Substitutions in a minibinder against acireductone dioxygenase

Our target is acireductone dioxygenase from Sclerotinia sclerotiorum.

Target sequence: MRAYWFDNKEGDQRELHDSGRDVDPEYLEKLGVLYYHFADEKDVDKLASDRSYKNRDVITVSPQKMGDVYEEKVKMFFNEHLHEDEEIRYIRDGAGFFDVRSEGDEWVRIRLEKDDLIILPAGIYHRFTTDDKNYIQAMRLFKEEPKWTPLNRGPEVDANPYRKEYLQTVPAIASQ

Starting binder: GLEKLKRLYKKLNKLSKEHKAVYKAAEAFKRYNFNLLKNGLIDDDEFQEKFLEHTDYQSEFVKILKKFNKVYEEIKKELQ

A model of the two together, with the target as the first chain:
Amino acid sequence: MRAYWFDNKEGDQRELHDSGRDVDPEYLEKLGVLYYHFADEKDVDKLASDRSYKNRDVITVSPQKMGDVYEEKVKMFFNEHLHEDEEIRYIRDGAGFFDVRSEGDEWVRIRLEKDDLIILPAGIYHRFTTDDKNYIQAMRLFKEEPKWTPLNRGPEVDANPYRKEYLQTVPAIASQ
Amino acid sequence: GLEKLKRLYKKLNKLSKEHKAVYKAAEAFKRYNFNLLKNGLIDDDEFQEKFLEHTDYQSEFVKILKKFNKVYEEIKKELQ
């Protein structure tokens, strides 16, 4: 896993966009973002048990699995959004970028690859894309009854109760 | 003026209702297919196809939300 500040330059969303400023795991934890590296899926199962992740699925994002609509859909996934639950993703194969909003409403880019697991808190604005290899297979875990549909950022979603609660628990973002 | 603002708020309310309706439909669709997967009634490949179909719902409500945000910005300009 590598985390760094997004460079805010033009170019395909799947490029590195590496500003040269690294972000350490302690800063991610201040945003409420947790990271694990598990080469053995039994460790994923233990984490799921400890955190009550009772449901899971496995999905693949690639041209081979999605056909002609892949480009349209990977662009759609890059619309920033939040969930009303934690977002838990374990990367079984391939790689992708998970961007999260931080202090000053700046993007932090997180590159995940095989064996990386990330937990995004409910109410954090984030976006997803594959990298330039156009392939990721991810296990998705769900804490309760799944809420699969993302809520894209806008005036209505800015007022979402889970967004408001997140801002109260992460003072650095709330002071923006 | 006031007549334009009334029309914009009516449009905003309509779009909000449409967004909520599509969101509920998307959640119902995914919940149904997830329960099939969980109970072994479909396999991972079949579920992958349903995941792809669910993204069409997501595309639809993203379009509605973009229209909502555009109307919202027009209202802000009218109030200046």

No experiment stands behind these structures or binding outcomes; all are predictions.

In the first trial, V62Q was likely a wash. On the binder's second helix, V62 had only grazed target M76, N79 and N152. Glutamine reached farther, hydrogen bonding to N79 and the M76 backbone. Meanwhile, binder S59 and the backbone of binder T55 lost hydrogen bonds to target K73, so the gains and losses may have cancelled. The starting design remained the incumbent.

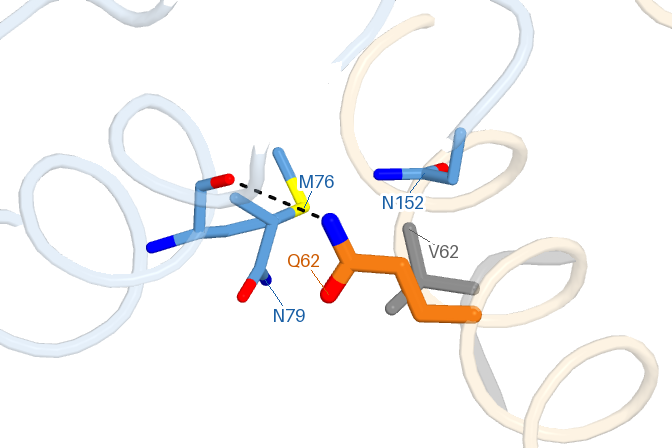
V62Q, with the old side chain gray, the new one orange, and target M76, N79 and N152 blue. In every panel, a dashed line is a polar contact in that particular model; some don't hold up in repeat predictions, and the text doesn't count them.

Trial 2 brought Q48L, F68E and N69Y to the second helix, and the predicted outcome was a steep decline. The original residues had touched target T60 and K65, E156, and P155, respectively. The variant could not be placed reliably on the target. Losing Q48's hydrogen bond to the T60 backbone, or putting a negative charge near E156, could have hurt, but we cannot single out a substitution.

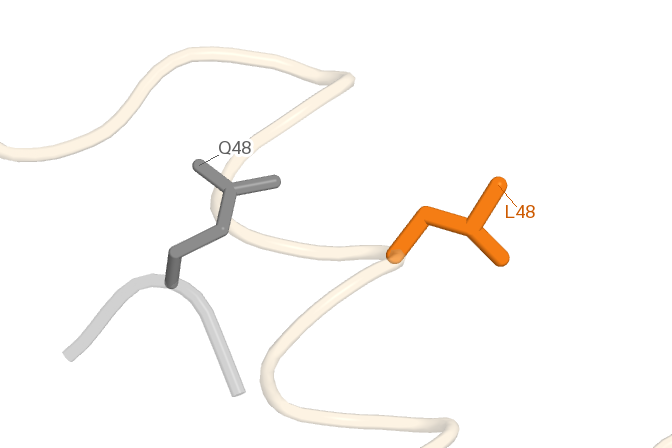
Q48L, with the old binder laid onto the new pose and no target residue near enough to draw.

In trial 3, the Y72F variant was predicted to perform on par with the incumbent. Late in the second helix, either ring rested against target P155, which suggests that the tyrosine hydroxyl added little. Tyrosine stayed.

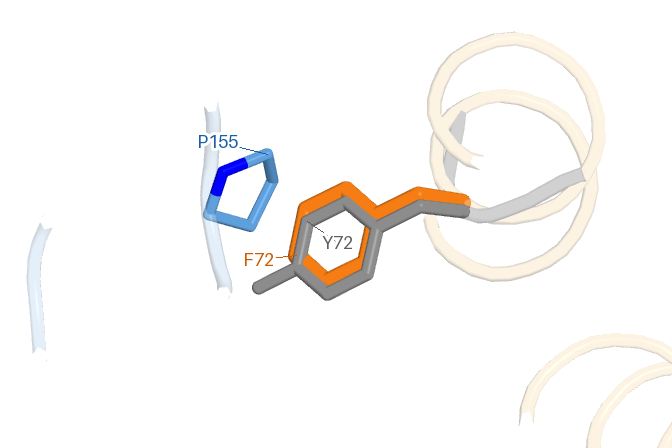
Y72F beside target P155.

Computationally, the binder carrying R31Y in trial 4 bound comparably to the incumbent. On the first helix, R31 had formed a salt bridge with target E145 and leaned on W148. Tyrosine instead hydrogen bonded to E145 and the target's P146 backbone, while binder E27 lost its hydrogen bonds to target W148 and T149. It looked like an even exchange, and it was not kept.

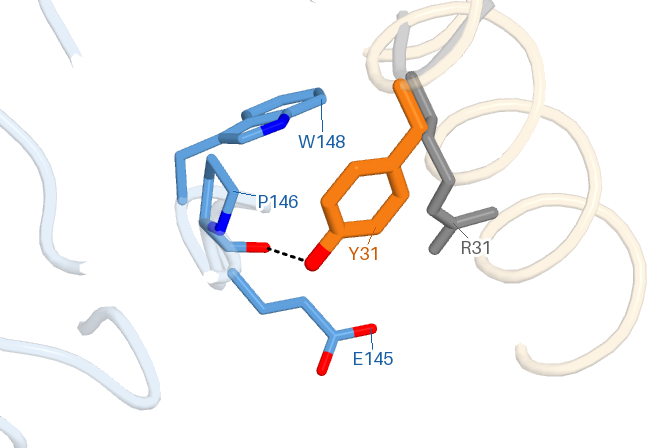
R31Y with target E145, P146 and W148.

In trial 5, E27Q did not appreciably alter predicted binding. From the first helix, E27 had hydrogen bonded to the backbone of target W148 and T149 and to the T149 side chain. Glutamine kept that side-chain bond and found the target's P146 backbone. The negative charge therefore seemed dispensable when hydrogen bonding remained possible. The incumbent stood.

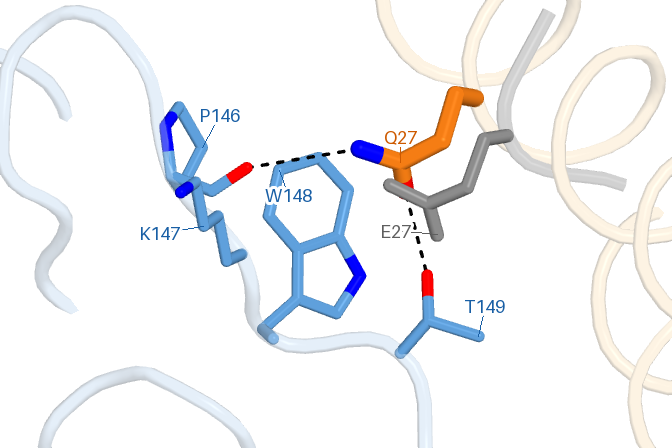
E27Q with target P146, K147, W148 and T149.

Trial 6 evaluated S59E, and the computed call was unfavorable. The small serine on the second helix had hydrogen bonded to target K73. Glutamate gave up that bond, lay against target M76 and came close to target E72. A nearby lysine can make an acidic residue look attractive, but here repulsion from E72, together with the lost bond, probably mattered more.

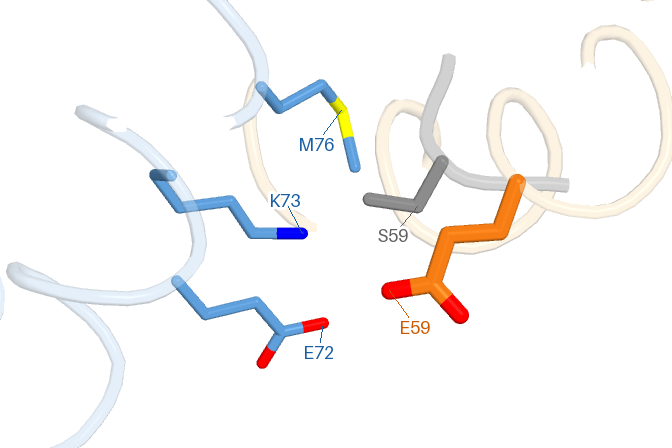
S59E with target E72, K73 and M76.

Q48D, in trial 7, was predicted to be a wash. Binder Q48 had hydrogen bonded to the backbone of target T60 and touched target K65. The shorter aspartate lost the backbone bond but formed a salt bridge with that lysine, so one polar attachment apparently stood in for another. Glutamine was retained.

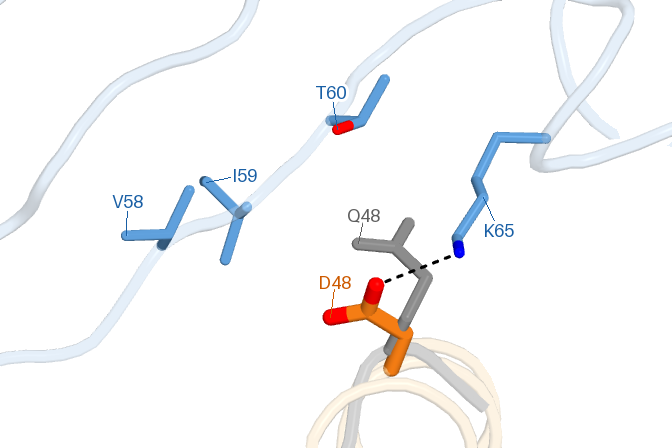
Q48D with target V58, I59, T60 and K65.

Trial 8 changed the binder by H19E, E27T and Y72M, and the modelled outcome was a decline. On the first helix, H19 had brushed target E156, whereas glutamate found no lasting partner. Threonine at 27 hydrogen bonded to target W148 but lacked the old bonds to the loop's backbone and T149. Methionine at 72 lost touch with target P155. Any of these losses could have contributed.

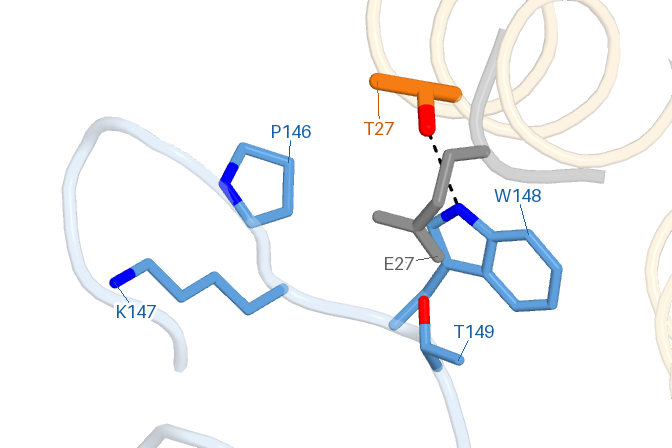
E27T with target P146, K147, W148 and T149.

Against the target, the R31L variant of trial 9 was computed to match the incumbent, and did not replace it. Leucine kept arginine's contact with target W148 and gave up the salt bridge to E145, while binder K30 paired with target D57. Taken with the tyrosine result, this suggests that the bridge from position 31 was replaceable.

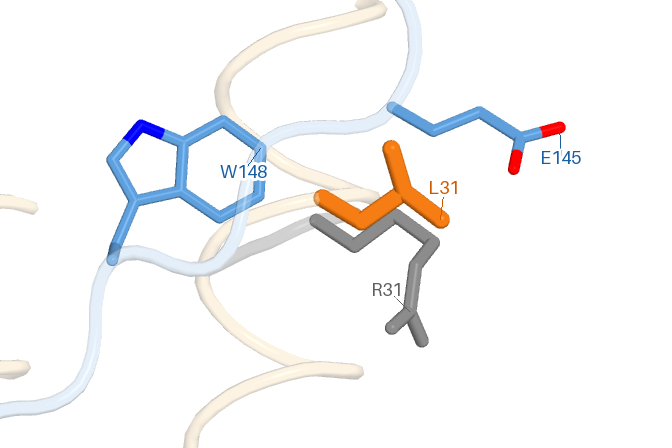
R31L with target E145 and W148.

Computationally, the binder carrying F61L in trial 10 bound more favorably than the incumbent. On the second helix, phenylalanine had lain against target T149 and P150. Leucine only skimmed T149, and binder T55 lost contact with target M76. These contacts do not explain the gain, although a smaller side chain may have been easier to fit beside the target's loop. The F61L variant became the incumbent.

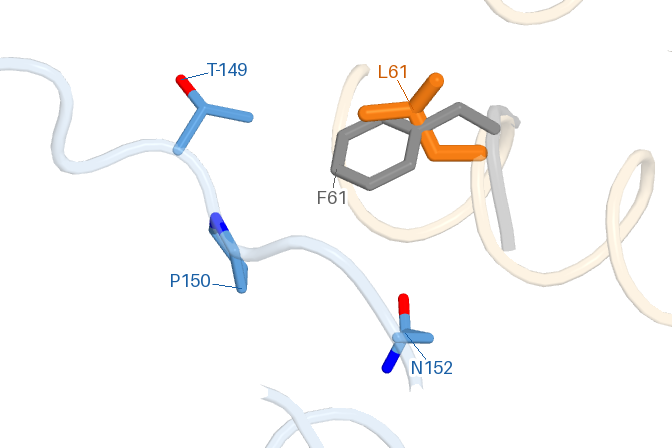
F61L with target T149, P150 and N152.

In this new binder, trial 11's Q48A reduced predicted binding. Alanine touched target D57 but could not replace glutamine's hydrogen bond to the target's T60 backbone or its contact with K65. The salt bridge from binder D45 to that lysine also disappeared. Recall that aspartate had been tolerated: position 48 seemed to need a polar group able to engage this patch. Q48 stayed.

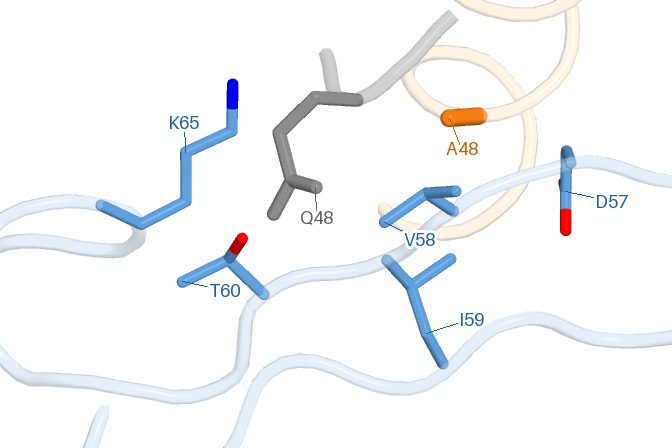
Q48A with target D57, V58, I59, T60 and K65.

Trial 12 evaluated K30Q, H54F and Y72H together, and the prediction was favorable. On the first helix, glutamine at 30 kept lysine's contact with target W148 without the charge. On the second, phenylalanine at 54 gave up histidine's hydrogen bond to target T149 and settled against both T149 and W148. Histidine at 72 still met target P155, and binder F51 gained contact with target F77.

A nonpolar ring beside tryptophan is a plausible source of improvement, but this trial alone could not divide the credit. All three substitutions were carried forward.

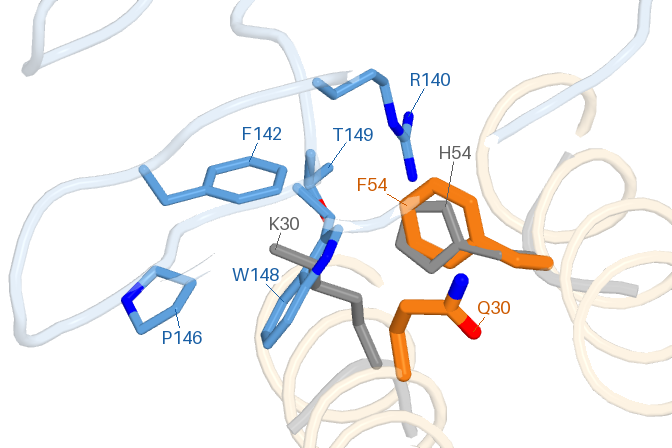
H54F and K30Q with target R140, F142, P146, W148 and T149.

In trial 13, the combination of F47M, F54H and S59M was likely a setback. On the second helix, F47 had rested on target D57 and I59, whereas methionine met W148 instead. Histidine at 54 regained its hydrogen bond to target T149, and methionine at 59 traded serine's bond to target K73 for packing against K73 and M76. Binder E27 also lost its hold on the target backbone. The cost may have been spread over several sites, and the incumbent stood.

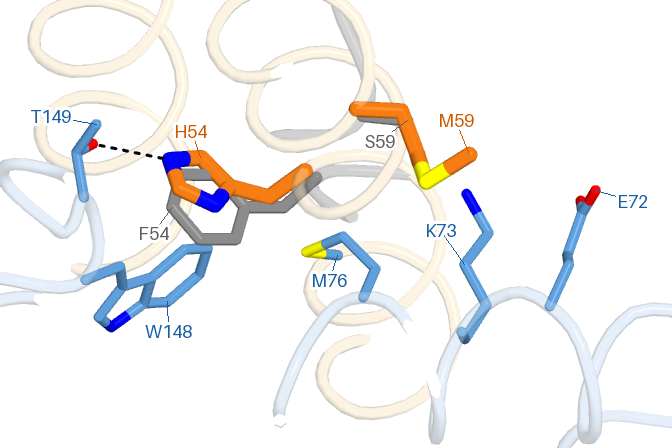
F54H and S59M with target E72, K73, M76, W148 and T149.

Trial 14 made the F54H substitution alone, and the predicted outcome was a slight decline. Like phenylalanine, histidine touched target W148 and T149, and it added a hydrogen bond to T149. Yet binder E27 lost its bonds to the backbone of those residues, as binder Q30 took up bonds to the same loop. Phenylalanine, which stayed, may have supported a better arrangement of its neighbors. The small effect also suggests that the methionines, singly or together, had added to the previous trial's loss.

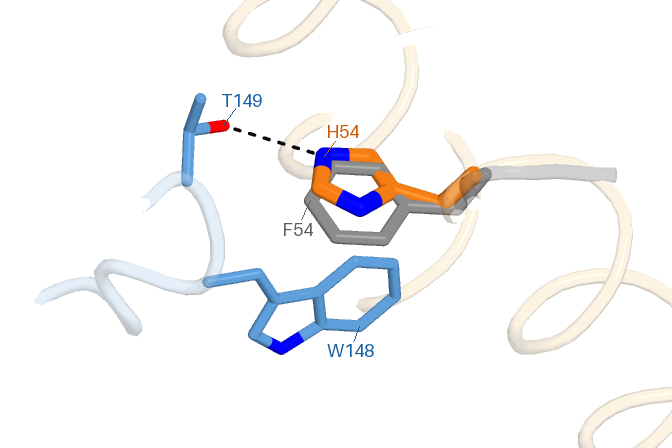
F54H with target W148 and T149.

In trial 15, the L65Q variant was predicted to perform slightly better than the incumbent. On the binder's second helix, leucine had touched target N152. Glutamine preserved that contact and hydrogen bonded to target E156. Binder S16 lost its own bond to E156, while binder N69 gained one to the backbone of target R153. An amide probably suited these polar surroundings better than a hydrocarbon did, and L65Q joined the incumbent.

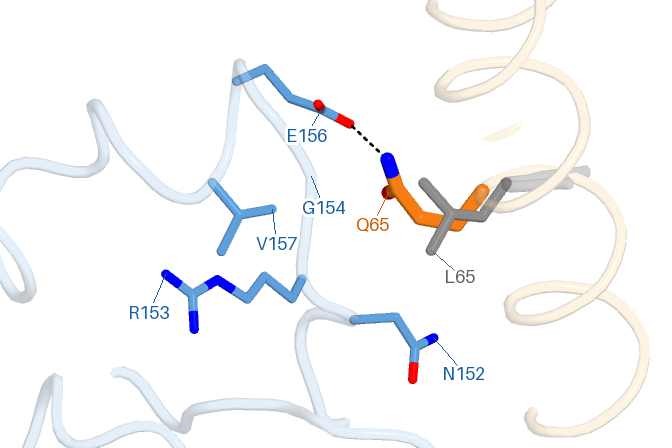
L65Q with target N152, R153, G154, E156 and V157.

Computationally, the binder carrying F54Y in trial 16 bound comparably to the incumbent. Tyrosine kept the ring against target W148 and added hydrogen bonds to the T149 side chain and the backbone of both residues. However, binder Q65 lost its bond to target E156. That loss, or the cost of stripping water from the hydroxyl, may have offset the new bonds. Phenylalanine was retained.

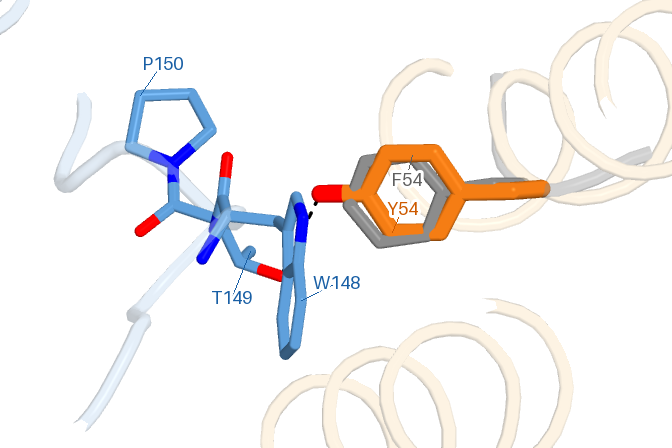
F54Y with target W148, T149 and P150.

The best design of the series was thus the incumbent from trial 15, carrying K30Q, H54F, F61L, L65Q and Y72H. It was predicted to bind far better than the start, with a confidently modelled interface.

Final binder: GLEKLKRLYKKLNKLSKEHKAVYKAAEAFQRYNFNLLKNGLIDDDEFQEKFLEFTDYQSELVKIQKKFNKVHEEIKKELQ

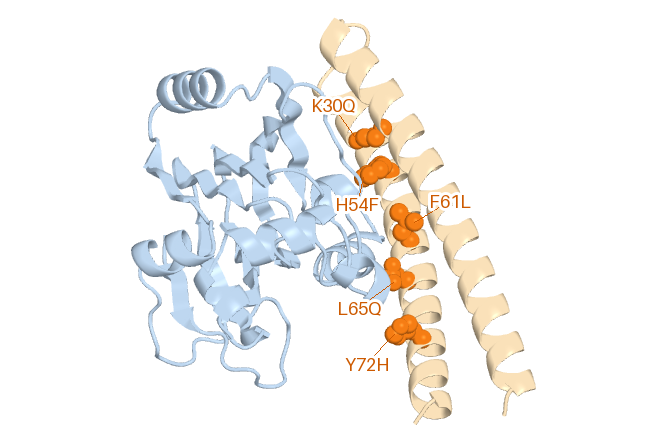
The final complex, with the target pale blue, the binder pale orange, and side chains that differ from the start as orange spheres.

So what does this target want from a binder? Along its loop from K147 to L151, the predictions favored packing combined with hydrogen bonds. In the binder, that meant glutamate or glutamine at 27, phenylalanine or tyrosine at 54, and leucine over phenylalanine at 61. Binder Y23, Q30 and F34 also lined this loop, although their separate contributions went untested, while position 31 accepted quite different side chains.

On the second helix, the favored design placed nonpolar F47, F51 and L52 against a target surface that included I59, M66 and F77, with salt bridges from binder D45 and D56 to target K65 and K73. The predictions supported glutamine or aspartate at binder position 48, serine at 59 and, by a small margin, glutamine at 65. At 72, each ring tried kept contact with target P155.

The predictions argued against alanine at 48, glutamate at 59 and, mildly, histidine at 54. The combination of Q48L, F68E and N69Y fared worst. Extra hydrogen bonds alone were no guarantee of better predicted binding, since a bond gained at one position often came with a bond lost at another.